Mutating a minibinder against a putative pre-16S rRNA nuclease

The target is a putative pre-16S rRNA nuclease, or one domain of it, with this sequence: MLERIIGLDVGDKWLGVALSDPMGIIARPLVVLERRDDFSDSETVIKLVNEYQAGKVVIGLPRLMSGHIGNQAEHVQHFASQVASLTDVPVLFQDERFSTADAQEIMKTNRKKKKAFFKQRDDAVAAAVILQDFLDQNRPAGGFS

Its site spans helices, strands and loops, and mixes hydrophobic side chains with acidic and basic ones. The binder has 70 residues, meets the site with two helices, and starts as: NEAERILRRFLDFVEAVIGYLREMFSEAIAAGLSDPAMDDYETQVIFAVYMLRNKYREFLRDMREWRESQ

Structure prediction before any mutation:
Amino acid sequence: MLERIIGLDVGDKWLGVALSDPMGIIARPLVVLERRDDFSDSETVIKLVNEYQAGKVVIGLPRLMSGHIGNQAEHVQHFASQVASLTDVPVLFQDERFSTADAQEIMKTNRKKKKAFFKQRDDAVAAAVILQDFLDQNRPAGGFS
Amino acid sequence: NEAERILRRFLDFVEAVIGYLREMFSEAIAAGLSDPAMDDYETQVIFAVYMLRNKYREFLRDMREWRESQ
């Protein structure tokens, strides 16, 4: 069964979007969208789900290092519930507490290369790291056949 | 053997990266190799390189765990 997966990094101003290959092996940065409001943004996500025929939406959940849900995570959960209300496609969370080192390293490298430029692609890269962590954690057991 | 299959999983990821980057380059060609299209392609390459490094480290860990379980 071949299906693409959409990954999301939900920020206050920017929505980072990532997309997997049909086999679910690798994620890539796709696009960064300017946030408007949860409902309008949710409709935009549904358009992307339909355009790419995604079978899942994975949203990064920025828990506190204690494991508790902070204000940012609550906002992300609310947005996720809006998206889930508009589609039958599963909407899942990826915990970001212990998988952010690679995203930070990639974003640090991008800043150095682009210097004084705004880095609109960083949010799409963050979404791709989130989605890649999901893909890696949910790969088939064994992987030997 | 099991060790060979652990290696093959890593190589499957490498093949997926190559295929993906070829697809992205084809899209850049369709966009006329414009500066924005090439900037996007460079971002994809940078991301892919970091993911390959991470998958290689995972491969090394998987191989060590397999050896210790024998």
């Amino acid at each position: 069964m071949l299906e693409r997966i959409i990954g999301l990094d939900v920020g206050d101003k920017w929505l980072g979007v990532a997309l997997s290959d049909p086999m679910g092996i690798i994620a890539r940065p796709l696009v960064v969208l300017e946030r408007r409001d949860d409902f309008s943004d949710s409709e935009t996500v549904i358009k992307l789900v339909n355009e790419y025929q995604a079978g899942k939406v994975v949203i990064g959940l920025p828990r506190l290092m204690s494991g508790h849900i902070g204000n940012q995570a609550e906002h992300v959960q609310h947005f996720a519930s809006q998206v889930a209300s508009l589609t039958d496609v599963p909407v899942l969370f990826q915990d970001e507490r212990f998988s952010t080192a690679d995203a930070q390293e990639i974003m640090k490298t991008n800043r150095k290369k682009k210097k004084a430029f705004f880095k609109q692609r960083d949010d799409a890269v963050a979404a791709a790291v989130i989605l890649q962590d999901f893909l890696d954690q949910n790969r088939p057991a064994g992987g030997f056949s | 053997n099991e060790a060979e299959r652990i290696l093959r999983r890593f190589l499957d990821f490498v093949e997926a990266v190559i295929g993906y980057l070829r697809e992205m380059f084809s899209e850049a060609i369709a966009a006329g190799l414009s500066d924005p299209a090439m900037d996007d392609y460079e971002t994809q390459v940078i991301f892919a390189v970091y993911m390959l490094r991470n998958k290689y480290r995972e491969f090394l860990r998987d191989m060590r765990e397999w050896r210790e379980s024998q």

All structures and binding effects here are computed from modelled interfaces, and none is measured. Each step mutates the template, meaning the best design so far, and mutations always refer to the binder.

Step 1. Would I6F with F47I be a gain or a loss for predicted binding?

Result: A large predicted loss, so the template stays. Binder I6 has no steady target contact, whereas F47, on helix 2, sits against target P29, I106, A128 and V129. The variant cannot be placed on the target with confidence. Losing the ring from this hydrophobic patch is a plausible cause, but the two mutations are not separated.

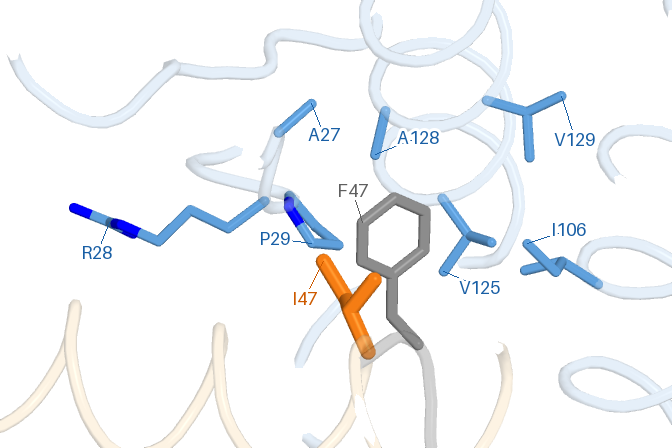
F47I near target P29, I106, A128 and V129, with the old side chain gray, the new one orange and target residues blue. The close-ups each come from a single predicted structure, whose polar contacts are dashed; the text counts only contacts that most of the models share.

Step 2. Is Q44I tolerated without loss of computed affinity?

Result: Yes, predicted affinity is about the same. Binder Q44 hydrogen-bonds to the backbone of target P29; isoleucine loses that bond but still rests on the proline. Binder Y20 also gains contacts with target L19, S20 and D21, which may compensate. The template keeps Q44.

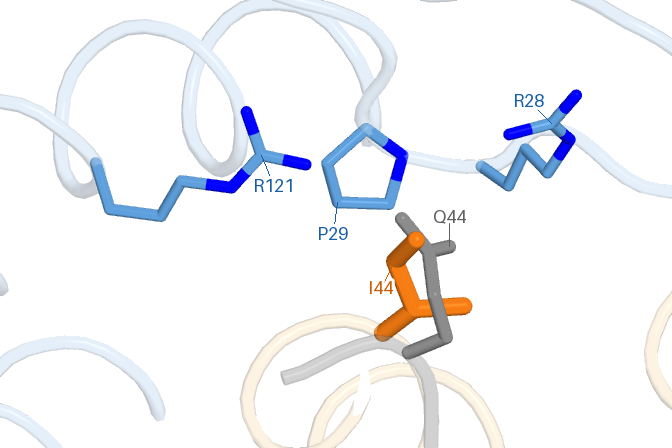
Q44I beside target R28, P29 and R121.

Step 3. Does R5W with A16L weaken or strengthen modelled binding?

Result: It greatly weakens predicted binding, and neither mutation is kept. On helix 1, R5 lies against target F144 and A16 against target I25. Both replacements are bulky and might crowd the interface, but the variant has no reliable modelled position from which to judge.

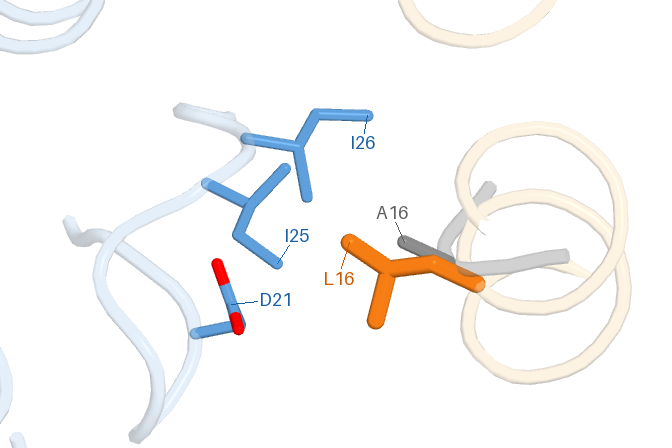
A16L with target D21, I25 and I26.

Step 4. Would one expect the I6Y variant to bind less well than the template?

Result: No, comparable binding is expected, and the template is unchanged. Neither isoleucine nor tyrosine makes lasting contact with the target. That an aromatic ring is tolerated here suggests, without proving it, that F47I is the costly mutation in step 1.

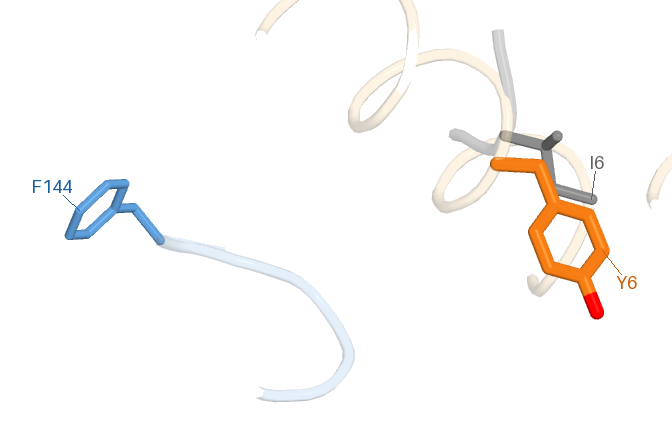
I6Y shown with target F144.

Step 5. Is the computed effect of N54K on affinity positive, negative or null?

Result: Strongly positive in the prediction, and N54K joins the template. On helix 2, the asparagine's hydrogen bond to target D102 becomes a salt bridge. Lysine's reach and positive charge probably suit this carboxylate better than a neutral amide does. Other contacts appear too, including a salt bridge from binder E23 to target R4 and a hydrogen bond from binder T43 to target N110.

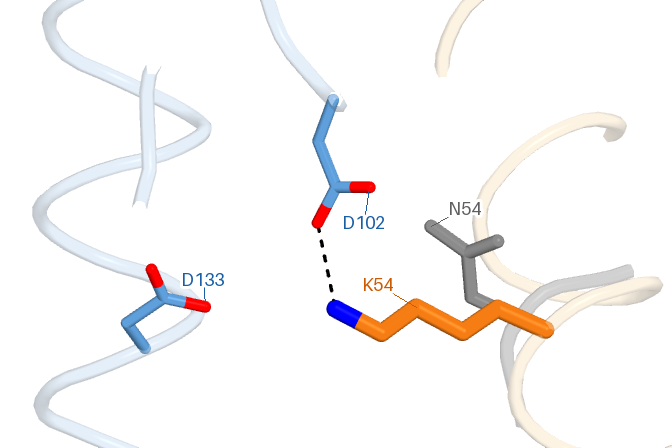
N54K with target D102 and D133.

Step 6. Would Y50W with K55Y be a gain or a loss?

Result: A large computed loss, so both are dropped. Binder Y50 hydrogen-bonds to target D102 while lying against E105 and I106; tryptophan loses that bond and shifts toward target V129 and Q132. Tyrosine at 55 trades a salt bridge with target D136 for a hydrogen bond to Q132. Each mutation removes a link to an acidic residue, and either could be responsible.

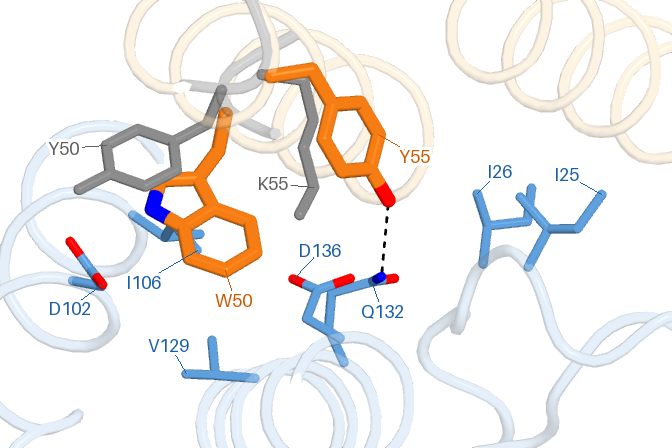
Y50W and K55Y among target D102, I106, V129, Q132 and D136.

Step 7. Is F13V with K55I tolerated without loss of modelled affinity?

Result: No, predicted affinity falls, and the template stands. Binder F13 covers target I25 and I26, but the smaller valine reaches only I25. Isoleucine at 55 gives up the salt bridge to target D136 and finds no steady partner. Binder R9 and K54 pair with that aspartate instead, apparently without making up for the combined change.

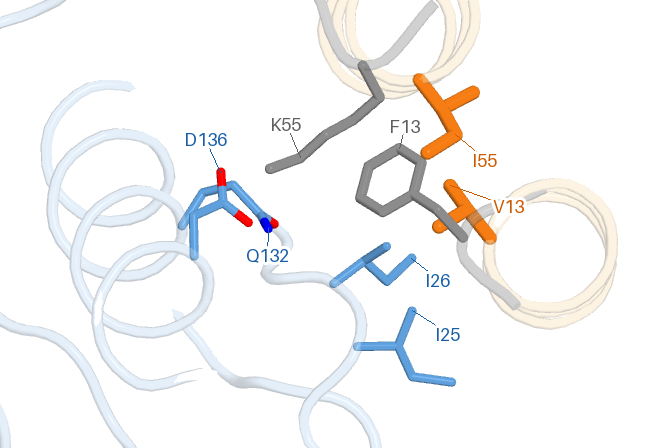
F13V and K55I with target I25, I26, Q132 and D136.

Step 8. Does R8Y with R9S weaken or strengthen predicted binding?

Result: Neither; modelled binding is steady, and the pair is not carried forward. Binder position 8 loses its contact with target S145. Serine at 9 removes a positive charge near target R139 and only grazes it. The effects may cancel, or both may be small.

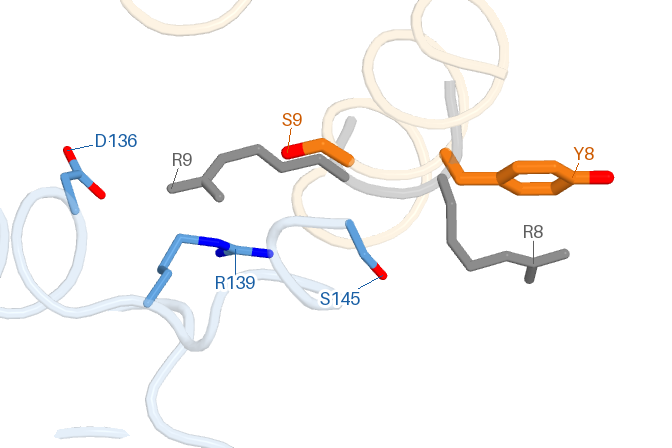
R8Y and R9S with target D136, R139 and S145.

Step 9. Is the D40M variant expected to bind less well than the template?

Result: No, it is predicted to bind better, and D40M enters the template. Binder D40 forms a salt bridge with target R121, while methionine lies against target P29 and L30. A flexible nonpolar chain on this strand seems worth more than the charge pair, perhaps because aspartate is costly to strip of water. Binder E23 also gains a salt bridge to target R28.

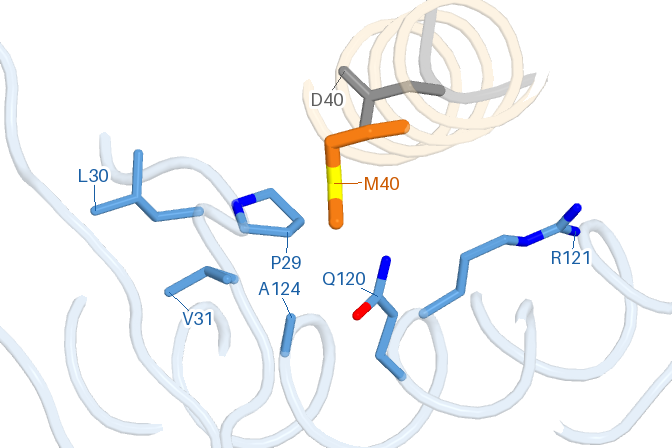
D40M near target P29, L30, V31 and R121.

Step 10. Is the effect of Y20K positive, negative or null?

Result: Sharply negative for predicted affinity, so it is not kept. Binder Y20 spreads over target S20, D21, I26, A27 and R28, with hydrogen bonds to R28 and the backbone of L19 and S20. Lysine retains only the packing against target I26 and R28, and bonds to the backbone of A27. It also brings positive charge toward target R4 and R28, where repulsion probably adds to the cost.

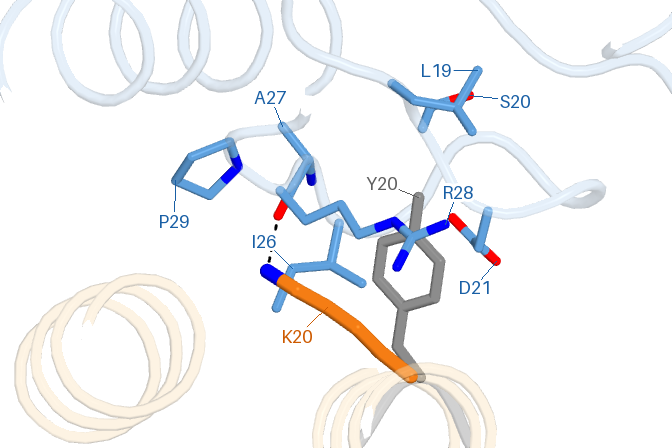
Y20K with target L19, S20, D21, I26, A27 and R28.

Step 11. Would Y20E with M24G be a gain or a loss?

Result: A predicted gain, and both pass into the template. Glutamate at 20 forms salt bridges with target R4 and R28, which binder E23 gives up, and stays against target D21 and I26. Glycine at 24 loses most of methionine's contact with target R28. An acid plausibly suits this basic patch, and glycine may leave the arginine more room, but neither mutation can be credited alone.

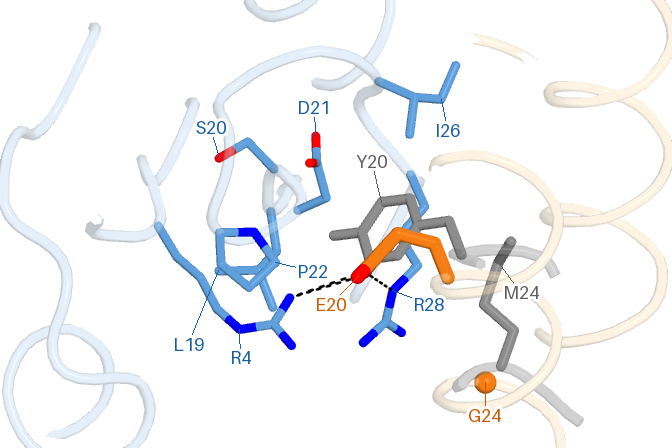
Y20E and M24G near target R4, D21, I26 and R28.

Step 12. Is Y50R with K55A tolerated without loss of predicted affinity?

Result: No, computed affinity drops, and both are set aside. Arginine at 50 still meets target I106 but loses the tyrosine's hydrogen bond to D102 and its packing against D102 and E105. Alanine at 55 cannot bridge to target D136, although binder K54 now does. As in step 6, the cost could lie at either position.

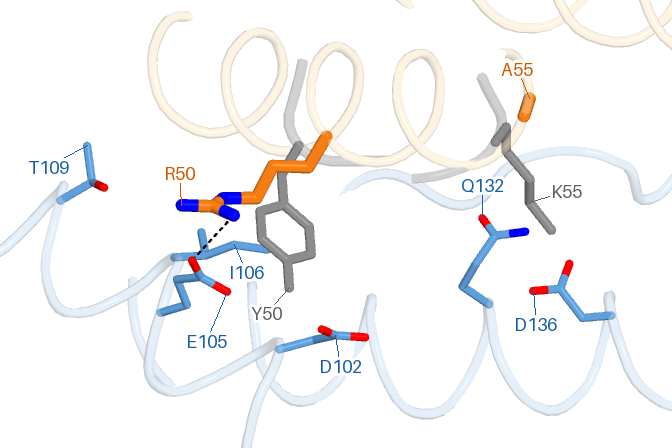
Y50R and K55A with target D102, E105, I106 and D136.

Step 13. Does D39E weaken or strengthen modelled binding?

Result: Neither; predicted binding holds level, and D39 stays. The aspartate touches target F118 and pairs with R121, while the longer glutamate pairs with target K114 and R121. The added salt bridge may be offset elsewhere, as binder P36 loses its backbone hydrogen bond to target R121.

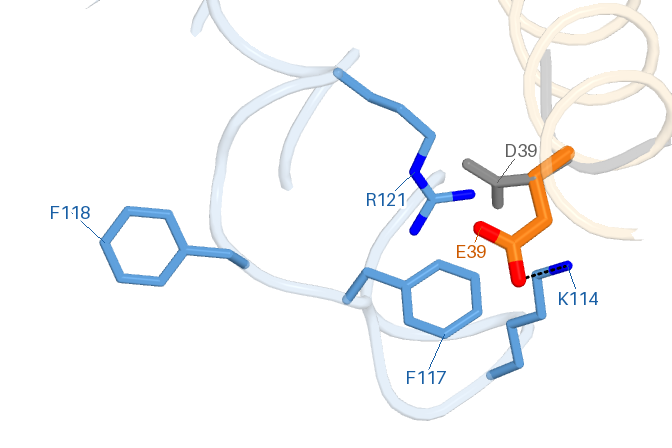
D39E among target K114, F117, F118 and R121.

Step 14. Would one expect the R5T variant to bind less well than the template?

Result: No, similar binding is expected, and the template keeps R5. The arginine now only brushes target F144 and S145, and threonine touches target G142 instead. These contacts near the end of the target chain seem to contribute little.

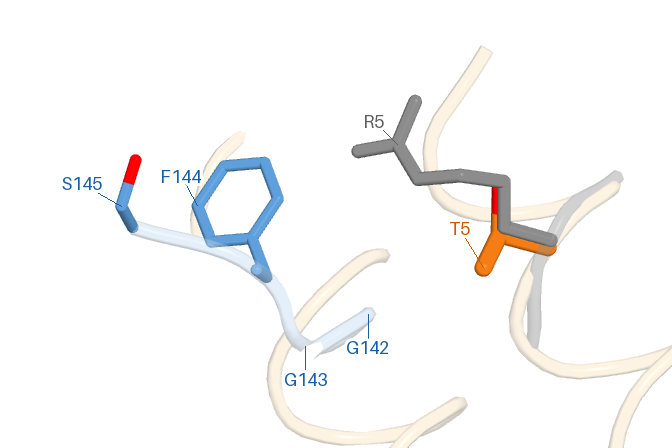
R5T beside target G142, G143, F144 and S145.

Step 15. Is the computed effect of P36E on affinity positive, negative or null?

Result: About null in the prediction, so P36 remains. Proline and glutamate both lean on target F118 and hydrogen-bond through their backbone to target R121. A backbone bond needs no particular side chain, which may explain the tolerance.

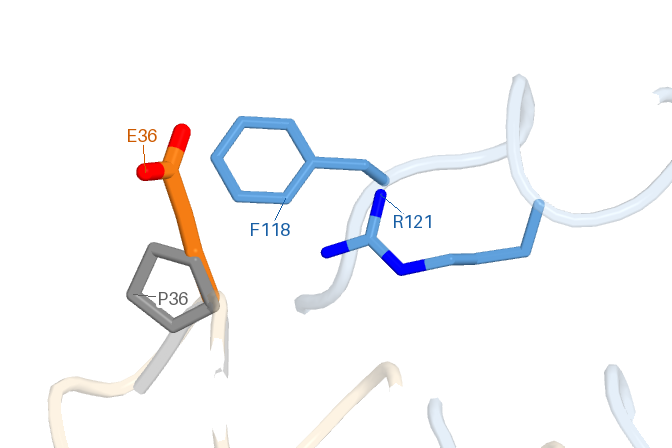
P36E with target F118 and R121.

Step 16. Would M51F be a gain or a loss?

Result: Neither one, as modelled, and M51 is retained. Methionine contacts target I26 and Q132; phenylalanine keeps Q132 but exchanges I26 for D102 and I106. One hydrophobic arrangement appears about as good as the other.

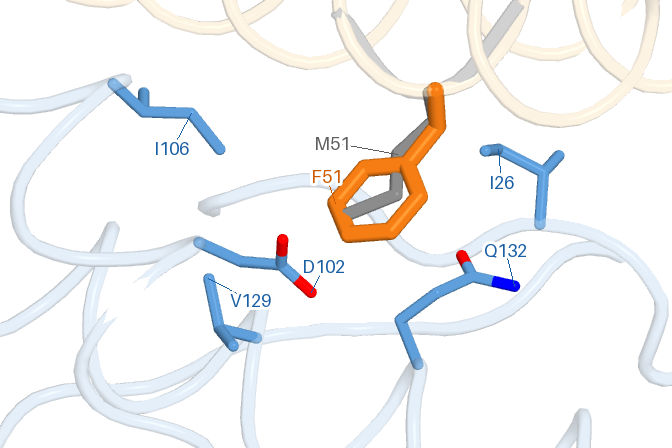
M51F among target I26, D102, I106 and Q132.

Step 17. Is E20V tolerated without loss of computed affinity?

Result: Yes, predicted affinity is about unchanged, and the template keeps E20. Valine stays against target D21 and I26 but cannot form the salt bridges to target R4 and R28. Binder E23 takes them back, which suggests that the acid serving these arginines need not sit at position 20.

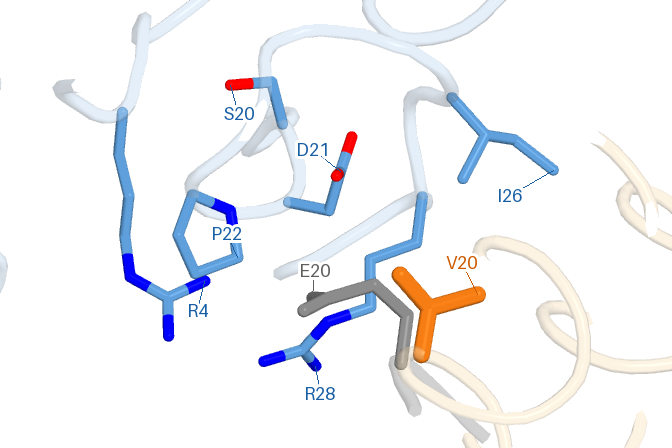
E20V near target R4, D21, I26 and R28.

The best design overall carries Y20E, M24G, D40M and N54K. It has a confidently modelled interface and is predicted to bind far better than the start. Its sequence is: NEAERILRRFLDFVEAVIGELREGFSEAIAAGLSDPAMDMYETQVIFAVYMLRKKYREFLRDMREWRESQ

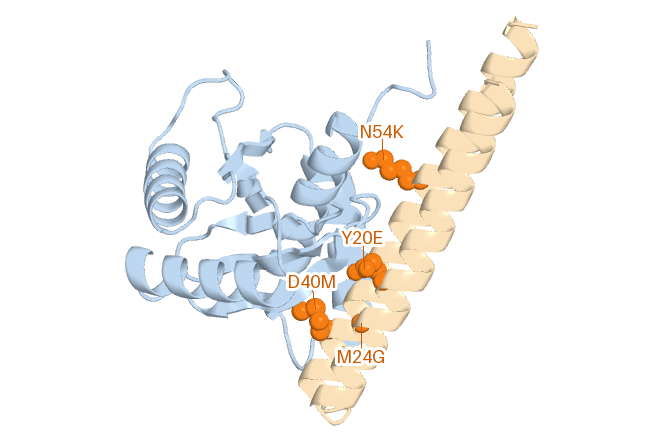
The whole final complex, with the target pale blue, the binder pale orange and side chains that differ from the start as orange spheres.

What does this target want from a binder? The predictions favor a hydrophobic centre: binder F47 against target P29, I106, A128 and V129, binder F13 over target I25 and I26, and methionine rather than aspartate at binder position 40, beside target P29 and L30. Binder position 51 accepts methionine or phenylalanine.

Around that centre they favor complementary polar groups. Binder K54 and Y50 engage target D102, and binder K55 pairs with target D136. An acid at binder position 20 or 23 meets target R4 and R28, and either acid at 39 meets target R121. Single mutations support K54 and M40, whereas the case for F13, F47, Y50, K55 and G24 rests on paired ones.

The predictions disfavor lysine at binder position 20, along with the combinations that shrink F13 or F47, replace Y50 and K55, or add bulk at 5 and 16. The binder mutations R5T, I6Y, R8Y with R9S, P36E and Q44I are tolerated but bring no predicted gain.